The target is a DUF3343 domain-containing protein from Eubacteriales.

Target sequence: MDYYLAIYSSVTLATRVQRQLGYEGENVGMLHTPRSISKGGCSYALRFKKNKLPIVKKVSEQLGIKIKGIYKEIGNDCYKAYEQV

Starting nanobody, numbered sequentially along the chain: QVKLEESGGGSVQTGGSLRLTCAASGRGASTLAVGWFRQAPGKEREFVSGISAFGSRTGYADSVKGRFTISRDNAKNTVDLQMNSLKPEDTAIYYCAAVRNFRRARNEAAYLYWGQGTQVTVSS

Backbone model:
Amino acid sequence: MDYYLAIYSSVTLATRVQRQLGYEGENVGMLHTPRSISKGGCSYALRFKKNKLPIVKKVSEQLGIKIKGIYKEIGNDCYKAYEQV
Amino acid sequence: QVKLEESGGGSVQTGGSLRLTCAASGRGASTLAVGWFRQAPGKEREFVSGISAFGSRTGYADSVKGRFTISRDNAKNTVDLQMNSLKPEDTAIYYCAAVRNFRRARNEAAYLYWGQGTQVTVSS
Repeated sequence: MDYYLAIYSSVTLATRVQRQLGYEGENVGMLHTPRSISKGGCSYALRFKKNKLPIVKKVSEQLGIKIKGIYKEIGNDCYKAYEQV
Repeated sequence: QVKLEESGGGSVQTGGSLRLTCAASGRGASTLAVGWFRQAPGKEREFVSGISAFGSRTGYADSVKGRFTISRDNAKNTVDLQMNSLKPEDTAIYYCAAVRNFRRARNEAAYLYWGQGTQVTVSS
């Protein structure tokens, strides 16, 4: 089970990407950026399986929305850590 | 406002091939999914094939699966329908159309913009 996070600077930007992905047929989750990888502010992440990373990047790029960082989710349901990719 | 223009229609013998192109223009065209529909004389317009805005998903009517291939080039804002192994029953006016949500690609009523249609005729 390989999940990734793509970090966006606001809920508005993350929601726009999530909505376009939904139109594409790709369902992704959304959450506040985990505190362990938050860098000085409120930000939001989309959470998705590894195989969706290419389409998440493509949609963000075509909408002109910057991804602030991409992280691989590591761990299990009891705790999670993140490795920047 | 999105505009769609079909090209590539014509006449061909059974077993032949044609390539249809849907050229899209206007703001937001590249964020829309595209579907091809066809209408034969005396029949209702039917879904043929569709492709999501970013090309990650495609769909085909059972009657064309394995013979038709849909593709898109977002740099050119075009969607192509490669039609191989054509049969007389493929004779119809072919329309491209654009829809926001690819999950609704088979639902004719969901489509926002329509092209004018191009005739495809397949003779015996």

All structures and binding effects described here are computed, and it would take experiments to confirm them.

The first mutant carries A29S in the binder's CDR1, where Ala29 has no lasting contact with the target. It is predicted to match the parent sequence, here the starting nanobody, in binding. Ser29 stays out of contact too, so its hydroxyl probably has nothing to act on. The change is not kept.

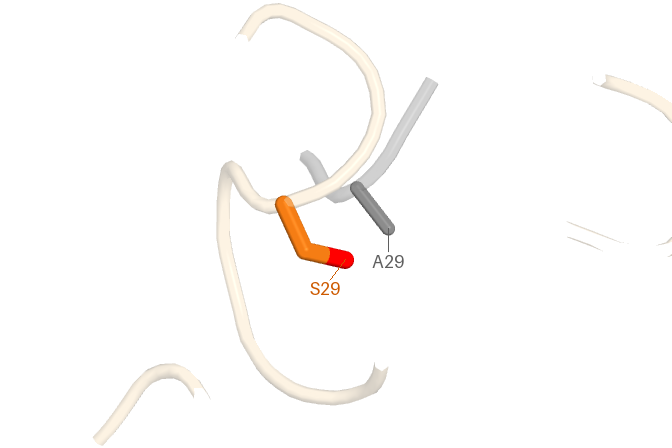
A29S, with no target residue near enough to draw; close-ups show the old side chain in gray, the new one in orange and target residues in blue. In every panel, a dashed line is a polar contact in that particular model; the text goes by what most predictions agree on, which may be fewer bonds.

The next mutant combines T31G in CDR1 with A53I in CDR2. The backbones of Thr31 and Ala53 hydrogen-bond to the target's Gln20 and Glu24, respectively. For this mutant, we'd expect binding on par with the parent sequence's. Gly31 loses touch with the target, while Ile53 keeps the backbone bond and rests against the target's Tyr23. A loss and a gain may be cancelling out, and neither change is kept.

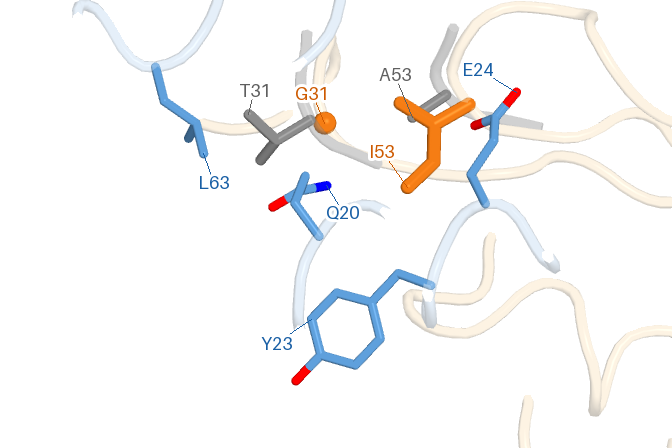
T31G and A53I with target residues Gln20, Tyr23, Glu24 and Leu63.

S30H and A53V come next. Ser30 hydrogen-bonds to the target's Gln62, and Ala53 again offers its backbone to Glu24. Introducing the pair decreases predicted affinity. Val53 preserves the backbone bond, but His30 finds no steady partner, and the binder's Thr31 lets go of Gln20. A loosened CDR1 could explain the drop, though either change might be responsible. Both are dropped.

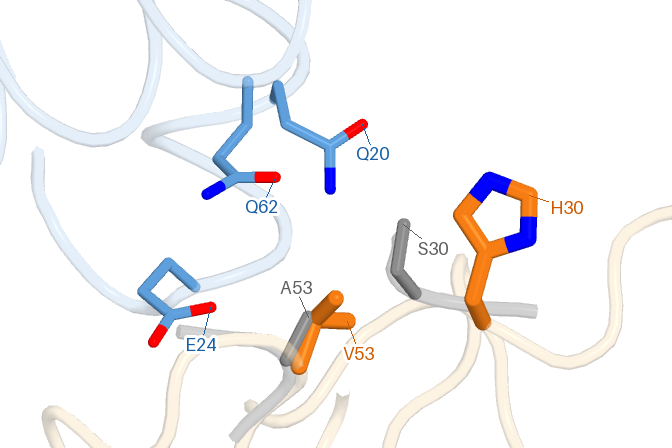
S30H and A53V with target residues Gln20, Glu24 and Gln62.

S56H and R57Y alter neighbors in CDR2. Ser56 hydrogen-bonds to the target's Glu24 and Glu26 and lies against Ile55, while Arg57 bonds to the backbone of Gly25 and forms a salt bridge with Glu26. The binder carrying both is predicted to underperform the parent sequence. His56 keeps a backbone bond to Glu24 but lacks the serine's side-chain bonds. Tyr57 lies along Glu24 to Glu26, with a hydrogen bond replacing the salt bridge. Added ring surface seems a poor exchange for polar bonds on this acidic patch, and the parent sequence stays.

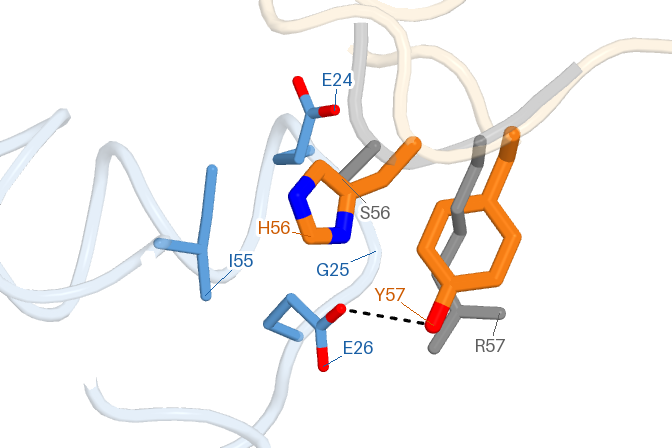
S56H and R57Y with target residues Glu24, Gly25, Glu26 and Ile55.

T31E replaces the threonine whose backbone bonds to the target's Gln20. For this mutant, we'd expect binding about as strong as the parent sequence's. Glu31 keeps that bond and reaches the target's Leu63, but the binder's Phe54 slips away from the target's Ile55 and Lys58. The longer side chain finds new surface, perhaps offset by the shift in CDR2, so it is not adopted.

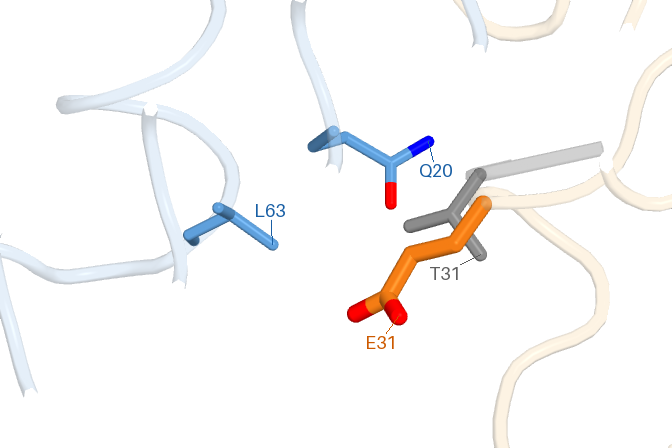
T31E with target residues Gln20 and Leu63.

Another mutant pairs S52K in CDR2 with R103Y in CDR3. Ser52 hydrogen-bonds to the target's Glu24, and Arg103 bonds to Asn27 and the backbone of Gly22 while touching Gly25. Together the changes sharply decrease predicted affinity. The complex cannot be modelled reliably, so the new contacts are unknown. Lysine might seem a natural partner for Glu24, but it may be too long for a site that fits serine, and tyrosine cannot reproduce arginine's bonding. The two effects cannot be separated, and both changes are discarded.

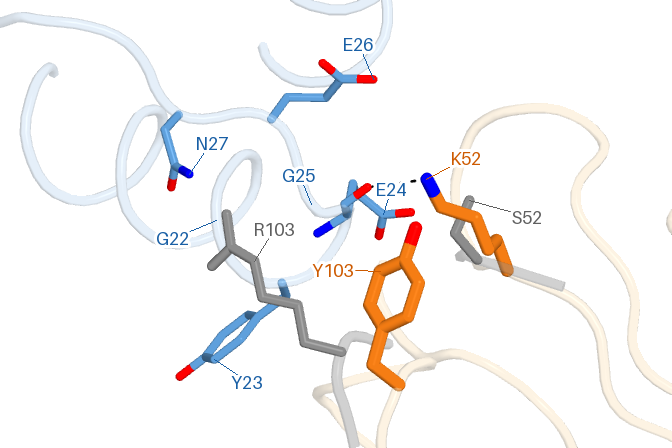
S52K and R103Y with the target's stretch from Gly22 to Asn27.

S56W comes with R100L in CDR3. Ser56 bonds to the target's Glu24 and Glu26, and Arg100 leans on its Tyr23. This binder is predicted to fall far short of the parent sequence. Again no trustworthy binding arrangement emerges. Tryptophan may crowd the serine's site, although leucine could also contribute. Neither is kept.

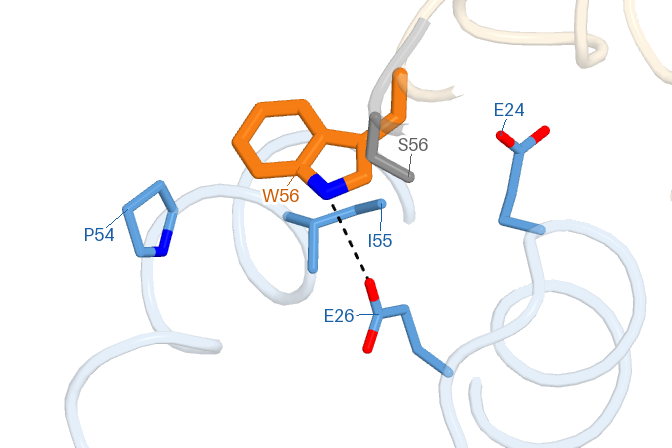
S56W with target residues Glu24, Glu26, Pro54 and Ile55.

R57N removes the arginine that contacts the target's Gly25 and pairs with Glu26. For this mutant, we'd expect binding similar to the parent sequence's. Asn57 hydrogen-bonds to Glu26 and to the backbone of Glu24. The salt bridge thus appears dispensable when a neutral side chain supplies suitable bonds. With no gain, Arg57 stays.

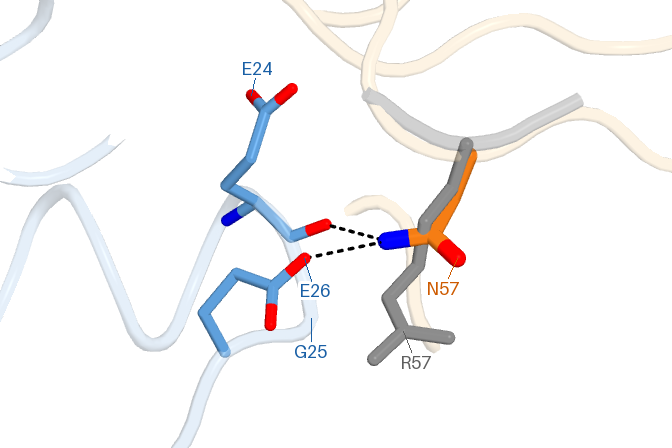
R57N with target residues Glu24, Gly25 and Glu26.

The following mutant carries F54A and R100K. Phe54, in CDR2, touches the target's Gln20, Glu24, Ile55, Lys58, Val59 and Gln62, while Arg100 rests on Tyr23. Introducing these changes increases predicted affinity. Ala54 retains the backbone bonds to Glu24 and Lys58 and sits against both, and Lys100 still meets Tyr23. The binder's Ala53 gains a backbone bond to Gln62, and Arg57 bonds to the backbone of Glu24, though the backbones of Gly55 and Ser56 release that glutamate. Removing the ring may let CDR2 settle more comfortably against the target's helices, but neither change is tested alone. This mutant becomes the parent sequence.

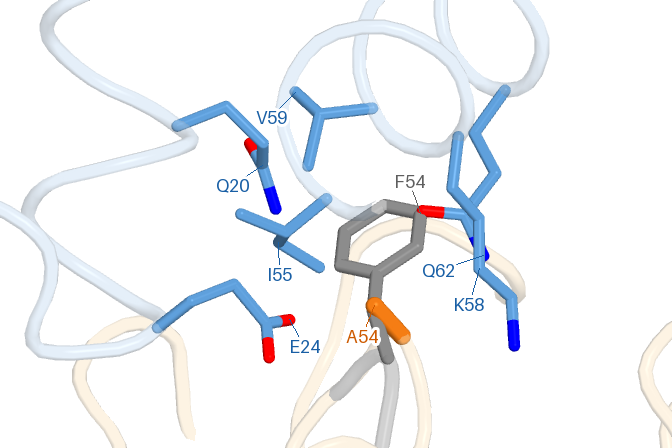
F54A with target residues Gln20, Glu24, Ile55, Lys58, Val59 and Gln62.

S56T adds a methyl group to a serine that, in the new parent sequence, hydrogen-bonds to the target's Glu24. The binder carrying it is predicted to bind less well. Thr56 touches the target's Ile55 and no longer bonds to Glu24. Branching probably turns the hydroxyl away from its partner, so even a conservative change can carry a cost. Ser56 stays.

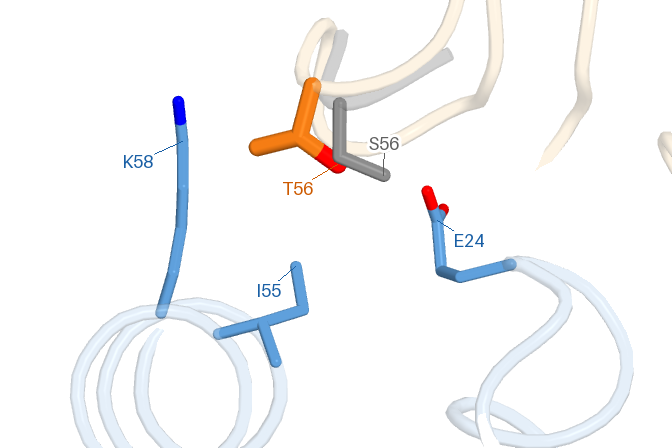
S56T with target residues Glu24, Ile55 and Lys58.

N101D alters a CDR3 asparagine that lies against the target's Tyr23. For this mutant, we'd expect stronger binding than the parent sequence's. Asp101 makes the same contact, and the binder's Arg103 now settles against the target's Gly25. The contacts explain little here, though a negative charge near the binder's Lys100 and Arg103 might steady the loop. N101D joins the parent sequence.

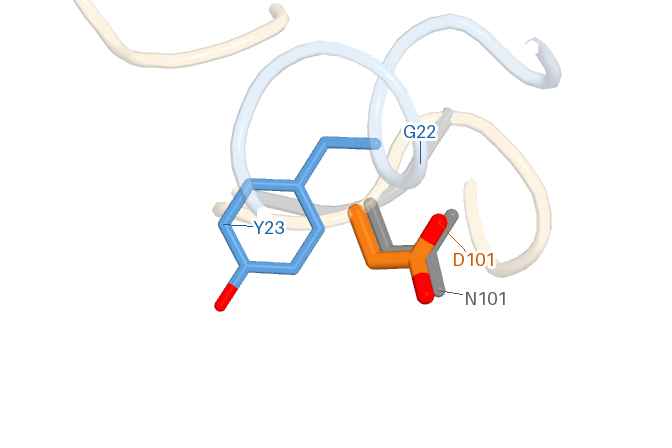
N101D with target residues Gly22 and Tyr23.

T31L and S56D are tried together, replacing the threonine whose backbone bonds to the target's Gln20 and the serine that bonds to Glu24. Introducing them greatly decreases predicted affinity. The model yields no dependable complex to inspect. Aspartate would put a negative charge beside the target's Glu24 and Glu26, making repulsion plausible, but this mutant alone cannot assign the blame. The pair is set aside.

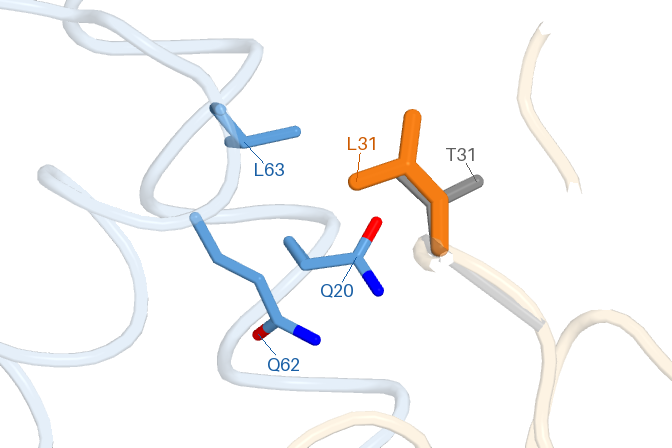
T31L, laid onto the parent sequence's pose, with target residues Gln20, Gln62 and Leu63.

A53I now appears alone, at an alanine whose backbone bonds to the target's Glu24 and Gln62. This binder is predicted to underperform the parent sequence by a wide margin. Ile53 keeps those bonds and adds contact with Gln20 and Glu24, so the contacts do not account for the loss. Its bulk may strain the loop as it now sits. The earlier, neutral mutant with Ile53 also had Gly31 and Phe54, suggesting that tolerance depends on the neighbors. Ala53 stays.

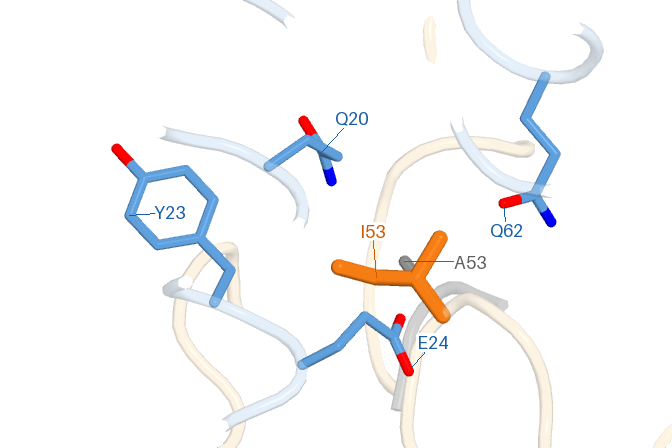
A53I with target residues Gln20, Tyr23, Glu24 and Gln62.

T31L also returns alone, at the threonine whose only contact is its backbone bond to the target's Gln20. For this mutant, we'd expect tighter binding than the parent sequence's. Leu31 preserves the bond and nestles against Gln20, Gln62 and Leu63. A nonpolar side chain probably suits the target's leucine and the glutamines' carbon stems better than the glutamate tried earlier. This result also points to S56D as the source of the loss when the two were paired. T31L is carried forward.

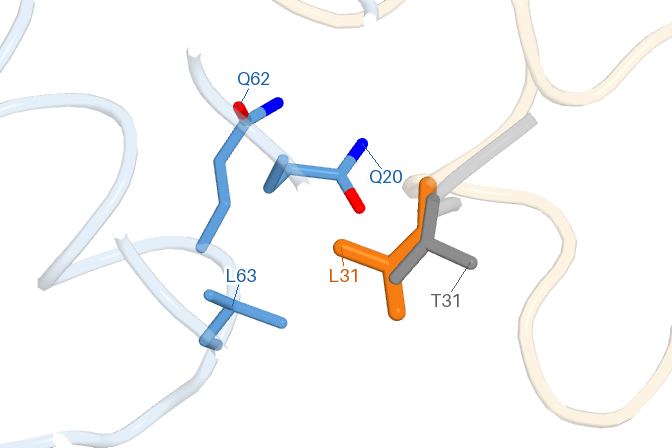
T31L with target residues Gln20, Gln62 and Leu63.

A53Y places a ring at the alanine whose backbone bonds to the target's Glu24 and Gln62. Introducing it decreases predicted affinity. Tyr53 keeps those bonds, touches Gln20 and Gln62, and adds a bond to the backbone of Gln62. Meanwhile, the binder's Leu31 loses its bond to Gln20 and its contact with Gln62 and Leu63. The two side chains appear to compete for the same surface, and the change is dropped.

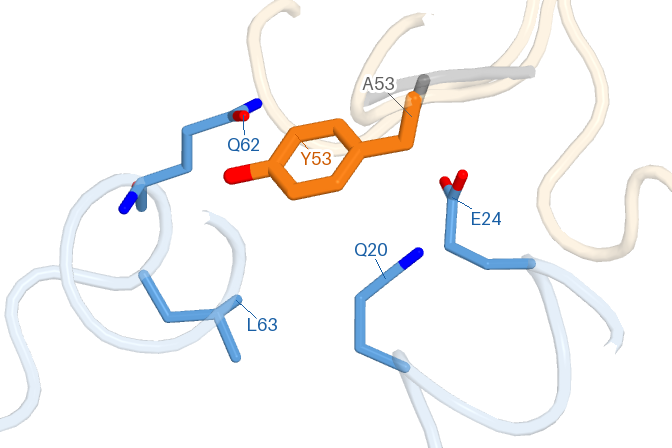
A53Y with target residues Gln20, Glu24, Gln62 and Leu63.

S52V replaces a serine that hydrogen-bonds to the target's Glu24. The binder carrying it is predicted to bind far more weakly than the parent sequence. Val52 touches Glu24 but has no hydroxyl to offer it. The binder's Ala53 and Ser56 also lose their bonds to that glutamate, and Ala54 no longer rests against it. Ser52 therefore seems to organize the loop around Glu24, and it stays.

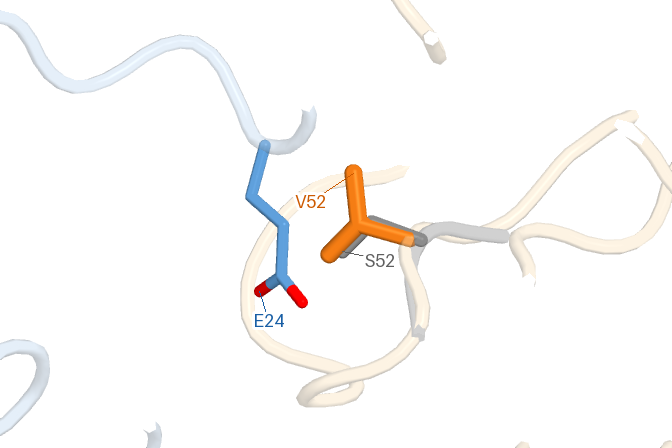
S52V with target residue Glu24.

The best design carries T31L, F54A, R100K and N101D. It is predicted to bind far better than the starting nanobody, with a confidently modelled interface.

Final sequence: QVKLEESGGGSVQTGGSLRLTCAASGRGASLLAVGWFRQAPGKEREFVSGISAAGSRTGYADSVKGRFTISRDNAKNTVDLQMNSLKPEDTAIYYCAAVKDFRRARNEAAYLYWGQGTQVTVSS

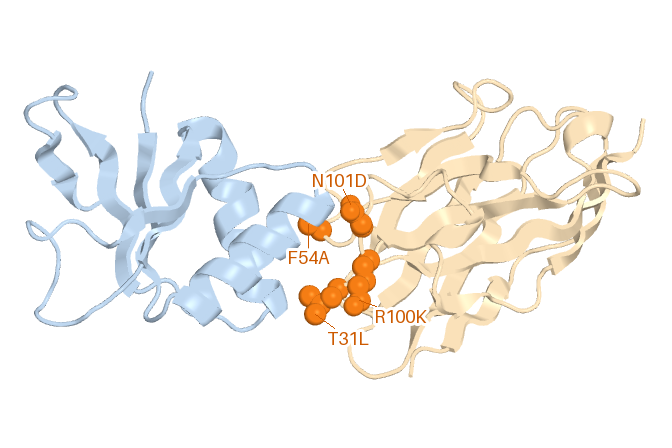
The final complex, with the target in pale blue, the binder in pale orange and side chains that differ from the start as orange spheres.

For this target, the predictions favor a compact CDR2 built around the target's Glu24. Binder positions 52 and 56 do best with serine, whose small hydroxyl bonds to the glutamate. Positions 53 and 54 do well with alanine, letting the backbone bond to Glu24, Lys58 and Gln62, although Ala54 is only tested together with Lys100. Position 57 suits a polar side chain that reaches Glu26, with arginine and asparagine comparable in the starting background.

In CDR1, the predictions favor leucine at position 31, covering the target's Gln20, Gln62 and Leu63. In CDR3, they favor Asp101 beside Lys100, both against the target's Tyr23, while the binder's Phe102 pairs its backbone with that tyrosine's and Arg103 holds Gly22 and Gly25. They disfavor losing the hydroxyl at position 52, putting branching, rings or negative charge at 56, and enlarging 53 once 54 is alanine. Extra contact appears to help only when it leaves the bonds around Glu24 intact and does not crowd a neighbor.